Nanobody variants against an ASCH domain-containing protein

The target is an ASCH domain-containing protein from Bacillota.

Target sequence: MESTVKVLSLKEPWASLIAFGPKRIETRSWRTRYRGPLYIHASAARPSRSDPHIRELSELLPGREPACGLILCRCLLTGCVPMDEEFLSSMTDPTERLCGEYAPGRFAWLLGDVQVLSEPVPAKGRLGIWTFTLPDSQL

Starting nanobody, numbered sequentially along the chain: QVQLVESGGGLVQPGGSLRLSCAASRSTYIPLIMGWYRQAPGKERESVASHELGGFIVYADSVKGRFTISRDNAKNTVYLQMNSLKPEDTAVYYCTTFYLRTGETSWGQGTQVTVSS

Predicted starting complex, target first:
């Protein structure tokens, strides 16, 4: 049996930071009304090992290689809120700040209940929230 | 440590109504988001309704027009008025909160709703 699921693509290491690390807020320039199960896909782009920001993020994922081109985990999208002045002044967690871009005009996508898939699923990424068919054994 | 206490679940006939409530305690802050999720046996947990501080509300398509979410900020309590209940609404209903200052999502223990004749 198979199920159609909703997927969001992120570059590495940000996708792995959700699946295996501490990242629970995804930051985007656009808002969604979707709430519910959301699968996290690591896009095909390979991170540059010479980028100091990538190195700093990678310290939150010790011993892990980039998982490019794979659906890694399921989570729940529980909120999608604008980064207004109150949000930016109140959201001070340094780890979340490191793992995202916090600026006016952007949106915070709130992720909970992260569950890593038993086996990662190869997939090509698409823009926005996209749909994919997964075998129920991966759910 | 936020504590969420749900109440109002139970057994009801098709077409009936229930009102769920969920009080958040052990915090002096008002949650940015309060919401309801549900999980039926053998199914994934799904969103039912969410209510952001400032009035932004999202409903699942399957409950629009039948369910109404509301908040009482003085009591730090979220409600779910469930009308025209159907057997497919049978599930454990979970309350959730998000507090901006902590950046954390919290879950209640759940309350059973059973719609059966």
């Amino acid at each position: 049996m198979e199920s159609t699921v909703k997927v969001l693509s992120l570059k590495e290491p940000w996708a792995s930071l959700i699946a295996f690390g501490p990242k629970r807020i995804e930051t985007r320039s656009w808002r969604t009304r979707y709430r519910g199960p959301l699968y996290i896909h690591a896009s095909a782009a390979r991170p540059s090992r010479s980028d100091p920001h990538i190195r700093e993020l990678s310290e939150l994922l010790p011993g892990r290689e980039p998982a490019c081109g794979l659906i890694l985990c399921r989570c729940l999208l529980t909120g999608c809120v604008p980064m207004d002045e109150e949000f930016l002044s109140s959201m001070t967690d340094p780890t979340e700040r490191l793992c995202g871009e916090y600026a006016p005009g952007r949106f915070a996508w709130l992720l909970g209940d992260v569950q890593v898939l038993s086996e990662p699923v190869p997939a090509k990424g698409r823009l926005g929230i996209w749909t994919f068919t997964l075998p129920d054994s991966q759910l | 440590q936020v504590q969420l206490v749900e109440s109002g679940g139970g057994l009801v006939q098709p077409g009936g109504s229930l009102r769920l409530s969920c009080a958040a305690s052990r915090s002096t802050y008002i949650p940015l988001i309060m919401g309801w999720y549900r999980q039926a046996p053998g199914k994934e947990r799904e969103s039912v309704a969410s209510h952001e501080l400032g009035g932004f509300i999202v409903y699942a398509d399957s409950v629009k027009g039948r369910f109404t979410i509301s908040r009482d900020n003085a009591k730090n309590t979220v409600y779910l008025q469930m009308n025209s209940l159907k057997p497919e609404d049978t599930a454990v209903y979970y309350c959730t909160t998000f507090y901006l200052r902590t950046g954390e999502t919290s879950w209640g223990q759940g309350t059973q709703v059973t719609v059966s004749s």

All structures and effects on binding here are computed estimates, untested by experiment.

1. Q: How do the binder mutations isoleucine 30 to arginine and glycine 55 to arginine affect predicted affinity? A: It increases, and this variant becomes the parent sequence. Position 30 in CDR1 has no lasting target contact either way. In CDR2, Arg55 reaches the target's Asp84 to form a salt bridge that glycine could not, while binder Glu52 loses its bridge to target Arg31. The new charge pair may help, but the mutations are not tested separately.

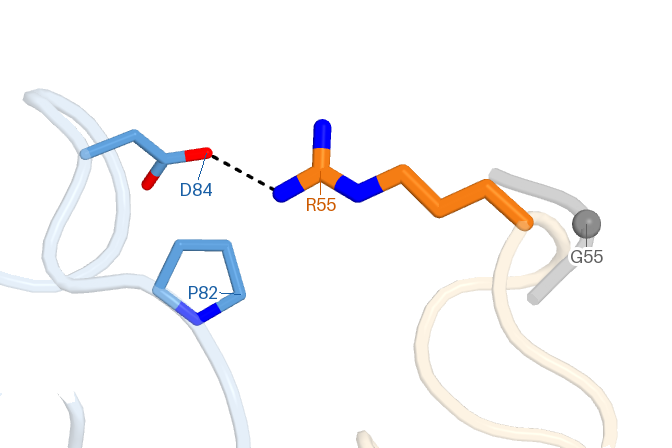
Glycine 55 to arginine near target Pro82 and Asp84, with the old residue gray, the new one orange and the target blue. Only one of the repeated predictions is pictured each time, with dashes for its possible hydrogen bonds; only those that persist from model to model count as bonds in the text.

2. Q: Would I regret ordering phenylalanine 56 to glutamine with valine 58 to alanine? A: Probably; predicted binding gets far worse, and the parent sequence stays. In the parent's CDR2, Phe56 lies against target Arg33 and Val58 against target Arg35. The variant cannot be placed reliably on the target. Arginine has a long hydrocarbon stem, and a polar glutamine and a small alanine may cover these stems poorly.

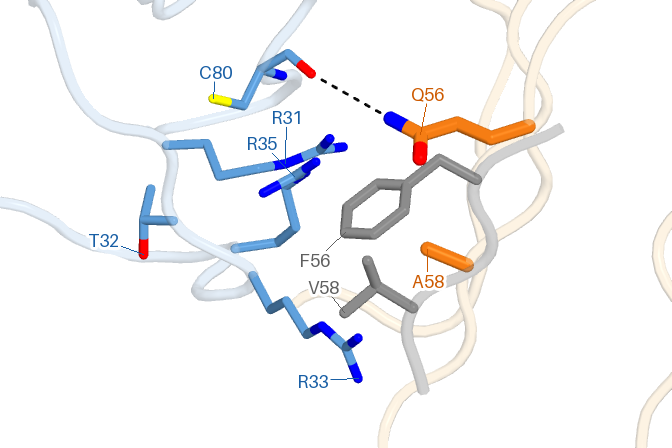
Phenylalanine 56 to glutamine and valine 58 to alanine, with target Arg31, Arg33 and Arg35.

3. Q: Could you say whether the binder attaches better after glutamate 104 to serine and threonine 105 to leucine? A: Yes, it is predicted to, and both CDR3 mutations are kept. Neither residue at 104 holds a target contact. Thr105 only grazes target Thr78 and Gly112, whereas Leu105 rests against Thr78; binder Phe56 also gains contact with target Pro82. Leucine's longer nonpolar side chain plausibly fills space, though removing the charge at 104 could also contribute.

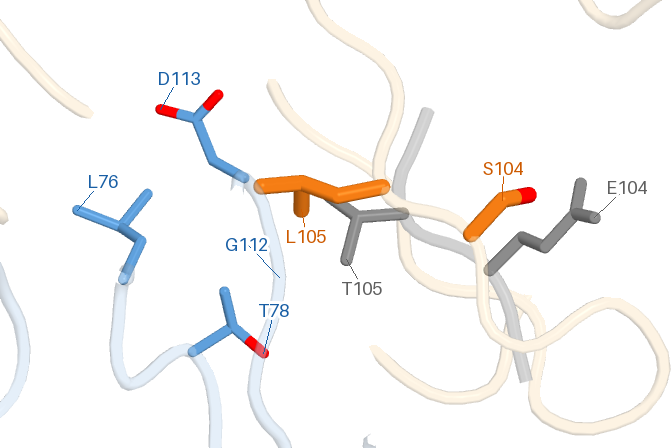
Threonine 105 to leucine and glutamate 104 to serine, with target Leu76, Thr78, Gly112 and Asp113.

4. Q: What's the binding verdict on leucine 53 to glutamate with phenylalanine 56 to asparagine? A: Unfavorable: weaker predicted binding, so neither is kept. Leu53 in CDR2 covers target Val81, but Glu53 brings a negative charge near target Glu86. Asn56 gives up phenylalanine's contact with target Pro82 and only brushes the surface. Repulsion and lost nonpolar contact likely outweigh a new contact between binder Ile33 and target Gly79.

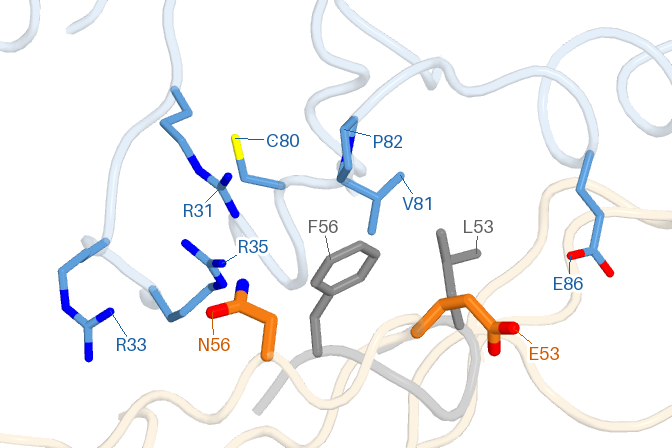
Leucine 53 to glutamate and phenylalanine 56 to asparagine, with target Val81, Pro82, Glu86 and their neighbors.

5. Q: What is the effect of glutamate 52 to histidine with leucine 100 to valine? A: Predicted affinity decreases sharply, and the parent sequence stands. Glu52 in CDR2 makes a salt bridge to target Arg35 and a hydrogen bond to the Cys80 backbone. Leu100 in CDR3 nestles against target Phe87 and Met91. The variant has no dependable bound position. Histidine lacks the negative charge and valine has less reach, so either could be responsible.

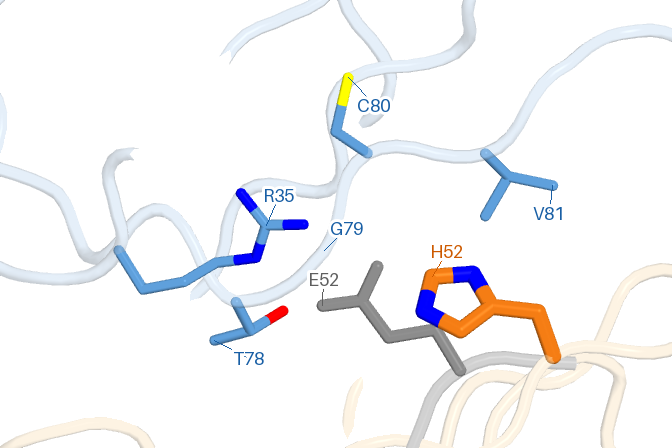
Glutamate 52 to histidine, with target Arg35 and Thr78 through Val81.

6. Q: Is phenylalanine 56 to tyrosine something I'd regret, binding-wise? A: Not really; predicted binding is about unchanged, and the parent keeps phenylalanine. Both rings lie against target Pro82, and binder Val58 picks up contact with target Arg33. The ring seems to be what this site uses, with no evident benefit from the added hydroxyl.

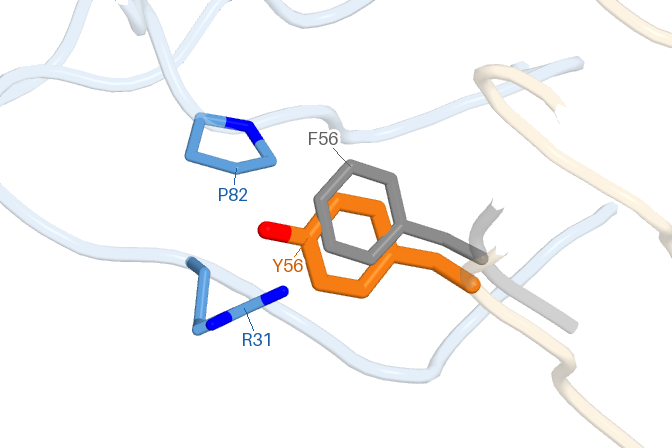
Phenylalanine 56 to tyrosine, with target Arg31 and Pro82.

7. Q: Does the binder attach better after isoleucine 33 to methionine? A: Yes, in the prediction it does, and this becomes the parent sequence. This CDR1 side chain trades target Leu110 for Thr78. Binder Leu32 now meets target Phe87 and Leu110, binder Phe98 reaches target Ile25, and binder Lys64 no longer sits near the similarly charged target Arg33. Flexible, unbranched methionine may let its neighbors settle more closely.

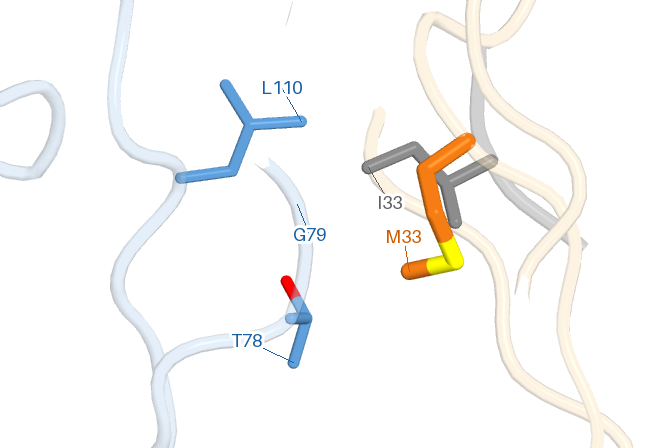
Isoleucine 33 to methionine, with target Thr78, Gly79 and Leu110.

8. Q: What's the verdict on methionine 33 to leucine? A: Unfavorable: predicted binding weakens, so methionine stays. Leu33 keeps the contact with target Thr78 and adds Leu110, while binder Lys64 returns to the vicinity of target Arg33. The contacts alone do not clearly explain the decline. Since isoleucine also trails methionine, branching may fit this spot poorly.

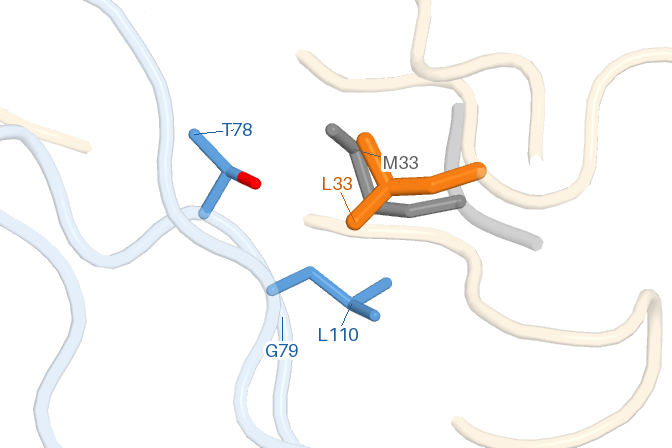
Methionine 33 to leucine, with target Thr78, Gly79 and Leu110.

9. Q: How does affinity respond to phenylalanine 56 to tyrosine with leucine 105 to alanine? A: It is predicted to decrease, and neither is carried forward. Phe56 lies along target Arg31 and Arg33 in this parent, while Tyr56 meets Pro82 and hydrogen-bonds to Asp84. Leu105 covers target Thr78 and Gly112, which Ala105 scarcely reaches. Tyrosine alone is neutral in variant 6, on an earlier parent, so the shortened side chain at 105 is the likelier cause.

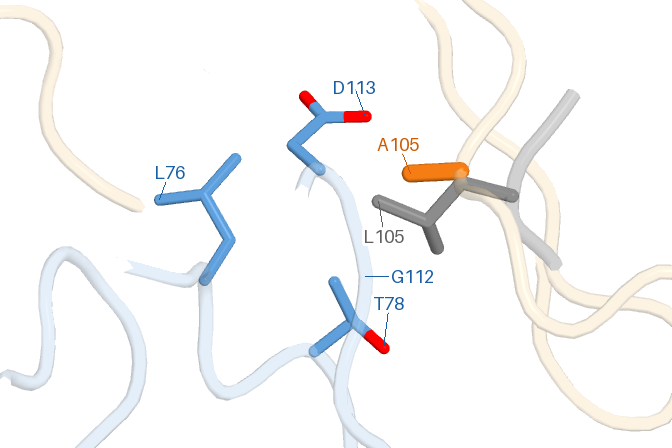
Leucine 105 to alanine, with target Leu76, Thr78, Gly112 and Asp113.

10. Q: Would I regret ordering glycine 103 to proline? A: No, it improves predicted binding and joins the parent sequence. Gly103 in CDR3 merely skims target Arg24, whereas proline's ring sits against target Ile25, Asp93 and Glu96. The added surface probably helps, and proline may also stiffen the loop. The gain comes despite binder Lys64 again approaching target Arg33.

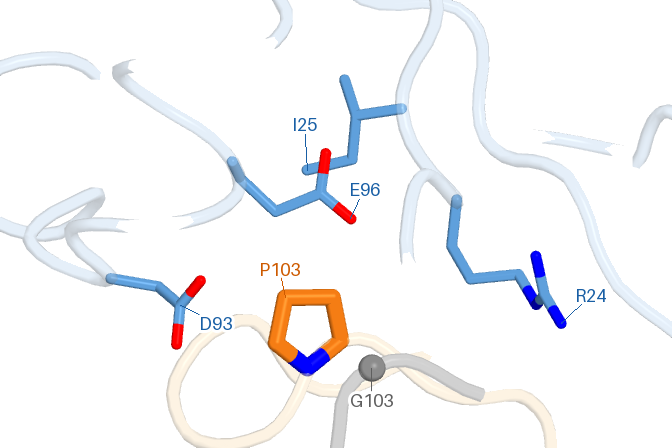
Glycine 103 to proline, with target Arg24, Ile25, Asp93 and Glu96.

11. Q: Could you tell me whether leucine 53 to isoleucine makes the binder attach better? A: No, it is predicted to attach about as before, so leucine stays. Ile53 keeps target Val81 and exchanges Pro82 for Phe87. Binder Glu52 gains contact with target Val81 and binder Phe56 with target Arg31, while binder Arg55 loses its bridge to target Asp84. This nonpolar patch appears to accept either shape.

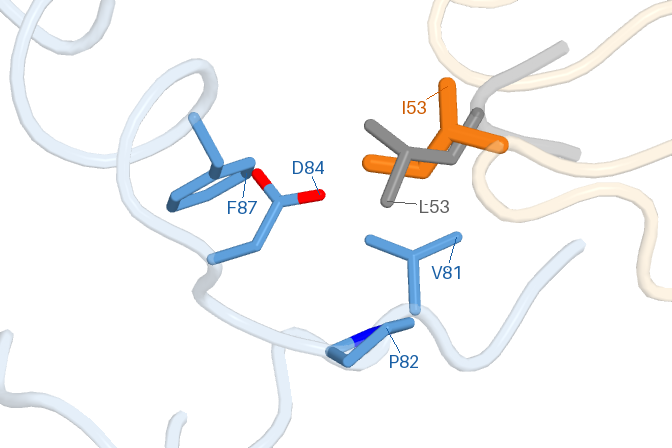
Leucine 53 to isoleucine, with target Val81, Pro82, Asp84 and Phe87.

12. Q: What's the binding verdict on leucine 32 to tyrosine with phenylalanine 98 to methionine? A: Unfavorable: much weaker predicted binding, and both are dropped. Both positions still touch target Leu110, but Tyr32 in CDR1 swaps Phe87 for Val81, and Met98 in CDR3 swaps Ile25 for Thr78. Binder Leu53, Leu100 and Pro103 lose target Pro82, Ser90 and Ile25, respectively. The pair seems to disturb a closely fitted nonpolar cluster.

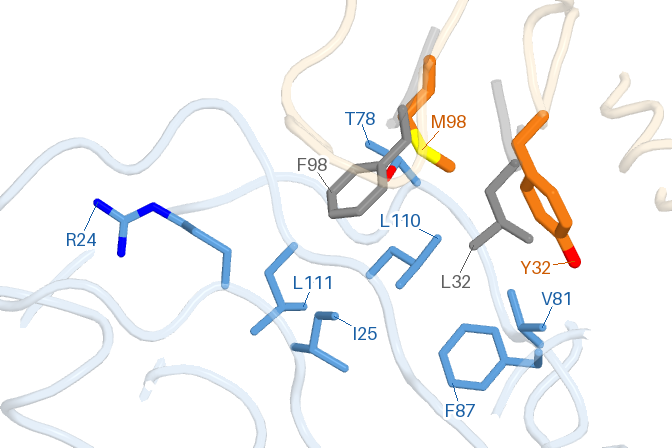
Leucine 32 to tyrosine and phenylalanine 98 to methionine, with target Ile25, Thr78, Val81, Phe87, Leu110 and their neighbors.

13. Q: What do arginine 55 to threonine and proline 103 to valine do to affinity? A: There is no discernible predicted effect, and the parent sequence is retained. Thr55 gives up the bridge to target Asp84, while Val103 meets target Ile25, Asp93 and Glu96 just as proline does. Binder Phe56 and Ile57 gain contacts at target Arg33, which may compensate. The bridge looks dispensable, and a compact nonpolar residue may suffice at 103.

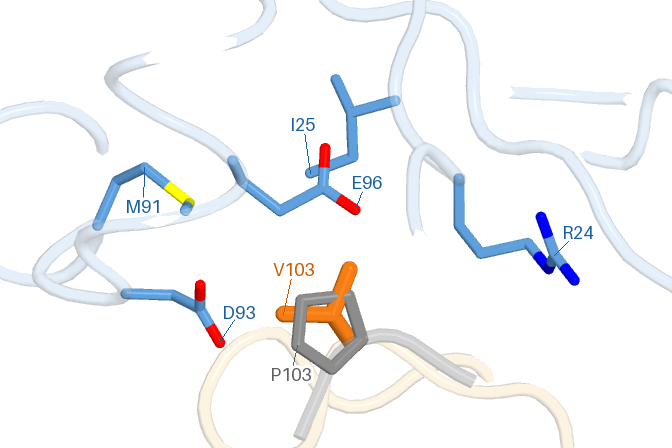
Proline 103 to valine, with target Arg24, Ile25, Met91, Asp93 and Glu96.

14. Q: Is methionine 33 to tyrosine with leucine 105 to tyrosine an order I'd regret? A: Probably; predicted binding gets much worse, so neither is adopted. Met33 and Leu105 both lean on target Thr78, with Leu105 also covering Gly112. With the tyrosines, no convincing complex emerges. Bulky rings may crowd this stretch of strand, though the fault cannot be assigned to either one.

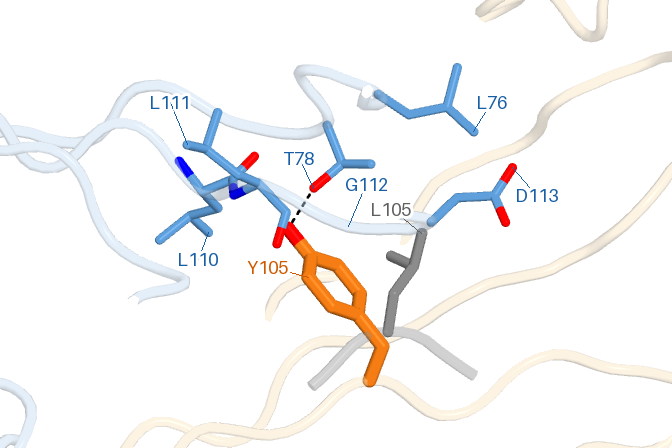
Leucine 105 to tyrosine, with target Leu76, Thr78 and Leu110 through Asp113.

15. Q: Does the binder attach better after leucine 53 to tyrosine and valine 58 to leucine? A: No, about as before in the prediction, and the parent is unchanged. Tyr53 keeps target Val81, leaves Pro82, and touches and hydrogen-bonds to Asp84 and Phe87, the latter through its backbone. Leu58 adds target Arg33 to the existing Arg35 contact. Binder Arg55 loses its bridge to Asp84, so the new bonds may simply replace an old one.

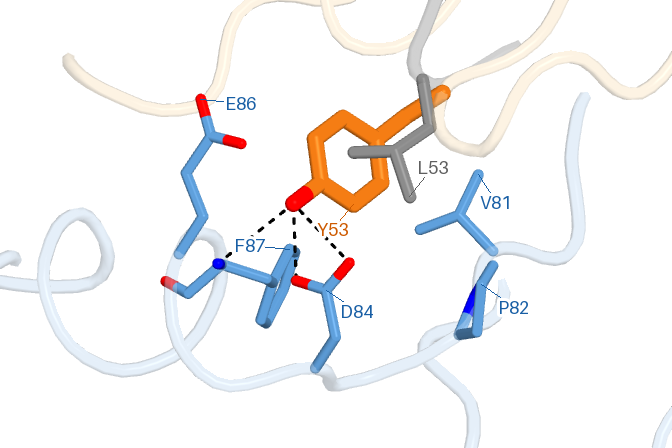
Leucine 53 to tyrosine, with target Val81, Pro82, Asp84, Glu86 and Phe87.

16. Q: What's the verdict on serine 50 to asparagine with proline 103 to glutamate? A: Unfavorable: weaker predicted binding, so the parent sequence stays. Ser50 in CDR2 hydrogen-bonds to the target's Thr78 backbone, but Asn50 makes only glancing contact. Glu103 loses proline's hold on target Ile25, Asp93 and Glu96, plausibly repelled by the acidic pair. Binder Leu100 also leaves target Phe87 and Ser90. Either mutation could drive the decline.

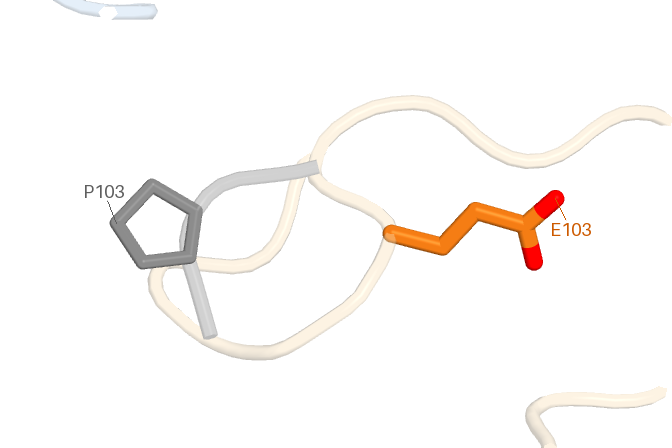
Proline 103 to glutamate, with the old binder laid onto the new pose and no target residue near enough to draw.

The best design is variant 10, which carries Arg30, Met33, Arg55, Pro103, Ser104 and Leu105. It is predicted to bind far better than the starting nanobody, with a confidently modeled interface.

Final sequence: QVQLVESGGGLVQPGGSLRLSCAASRSTYRPLMMGWYRQAPGKERESVASHELGRFIVYADSVKGRFTISRDNAKNTVYLQMNSLKPEDTAVYYCTTFYLRTPSLSWGQGTQVTVSS

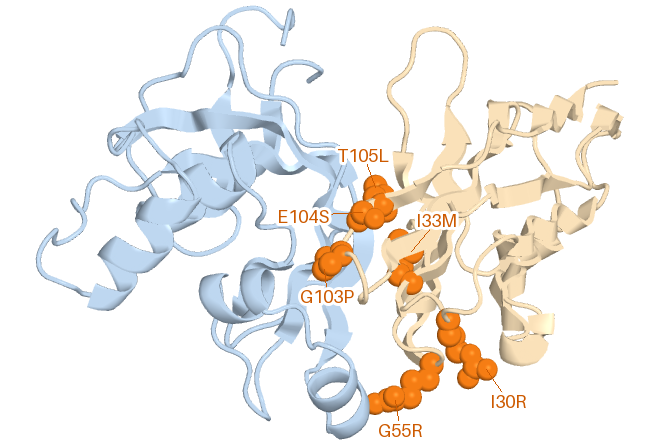
The final complex, with the target pale blue, the binder pale orange and side chains that differ from the start as orange spheres.

The predictions favor well-fitted nonpolar side chains across the target's strands and adjoining helix. Binder Leu32, Phe98 and Leu100 cover the patch formed by target Ile25, Phe87, Met91 and Leu110. Around target Thr78, methionine is preferred at binder position 33 and leucine at 105. Position 103 suits compact proline or valine, 53 accepts leucine, isoleucine or tyrosine, and 56 suits an aromatic ring.

Polar anchors come from binder Glu52, at target Arg35 and the Cys80 backbone, and binder Ser50, at the Thr78 backbone, though neither is tested alone. The bridge from binder Arg55 appears optional. In the framework, Tyr37 and Trp107 cover target Leu76 and Glu44 pairs with target Arg74, all without being varied.

Judging mostly from paired mutations, the predictions disfavor glutamate at binder positions 53 or 103 near the target's acidic residues, polar amides at 56, shrinking 58, 100 or 105, and tyrosine at 32, 33 or 105.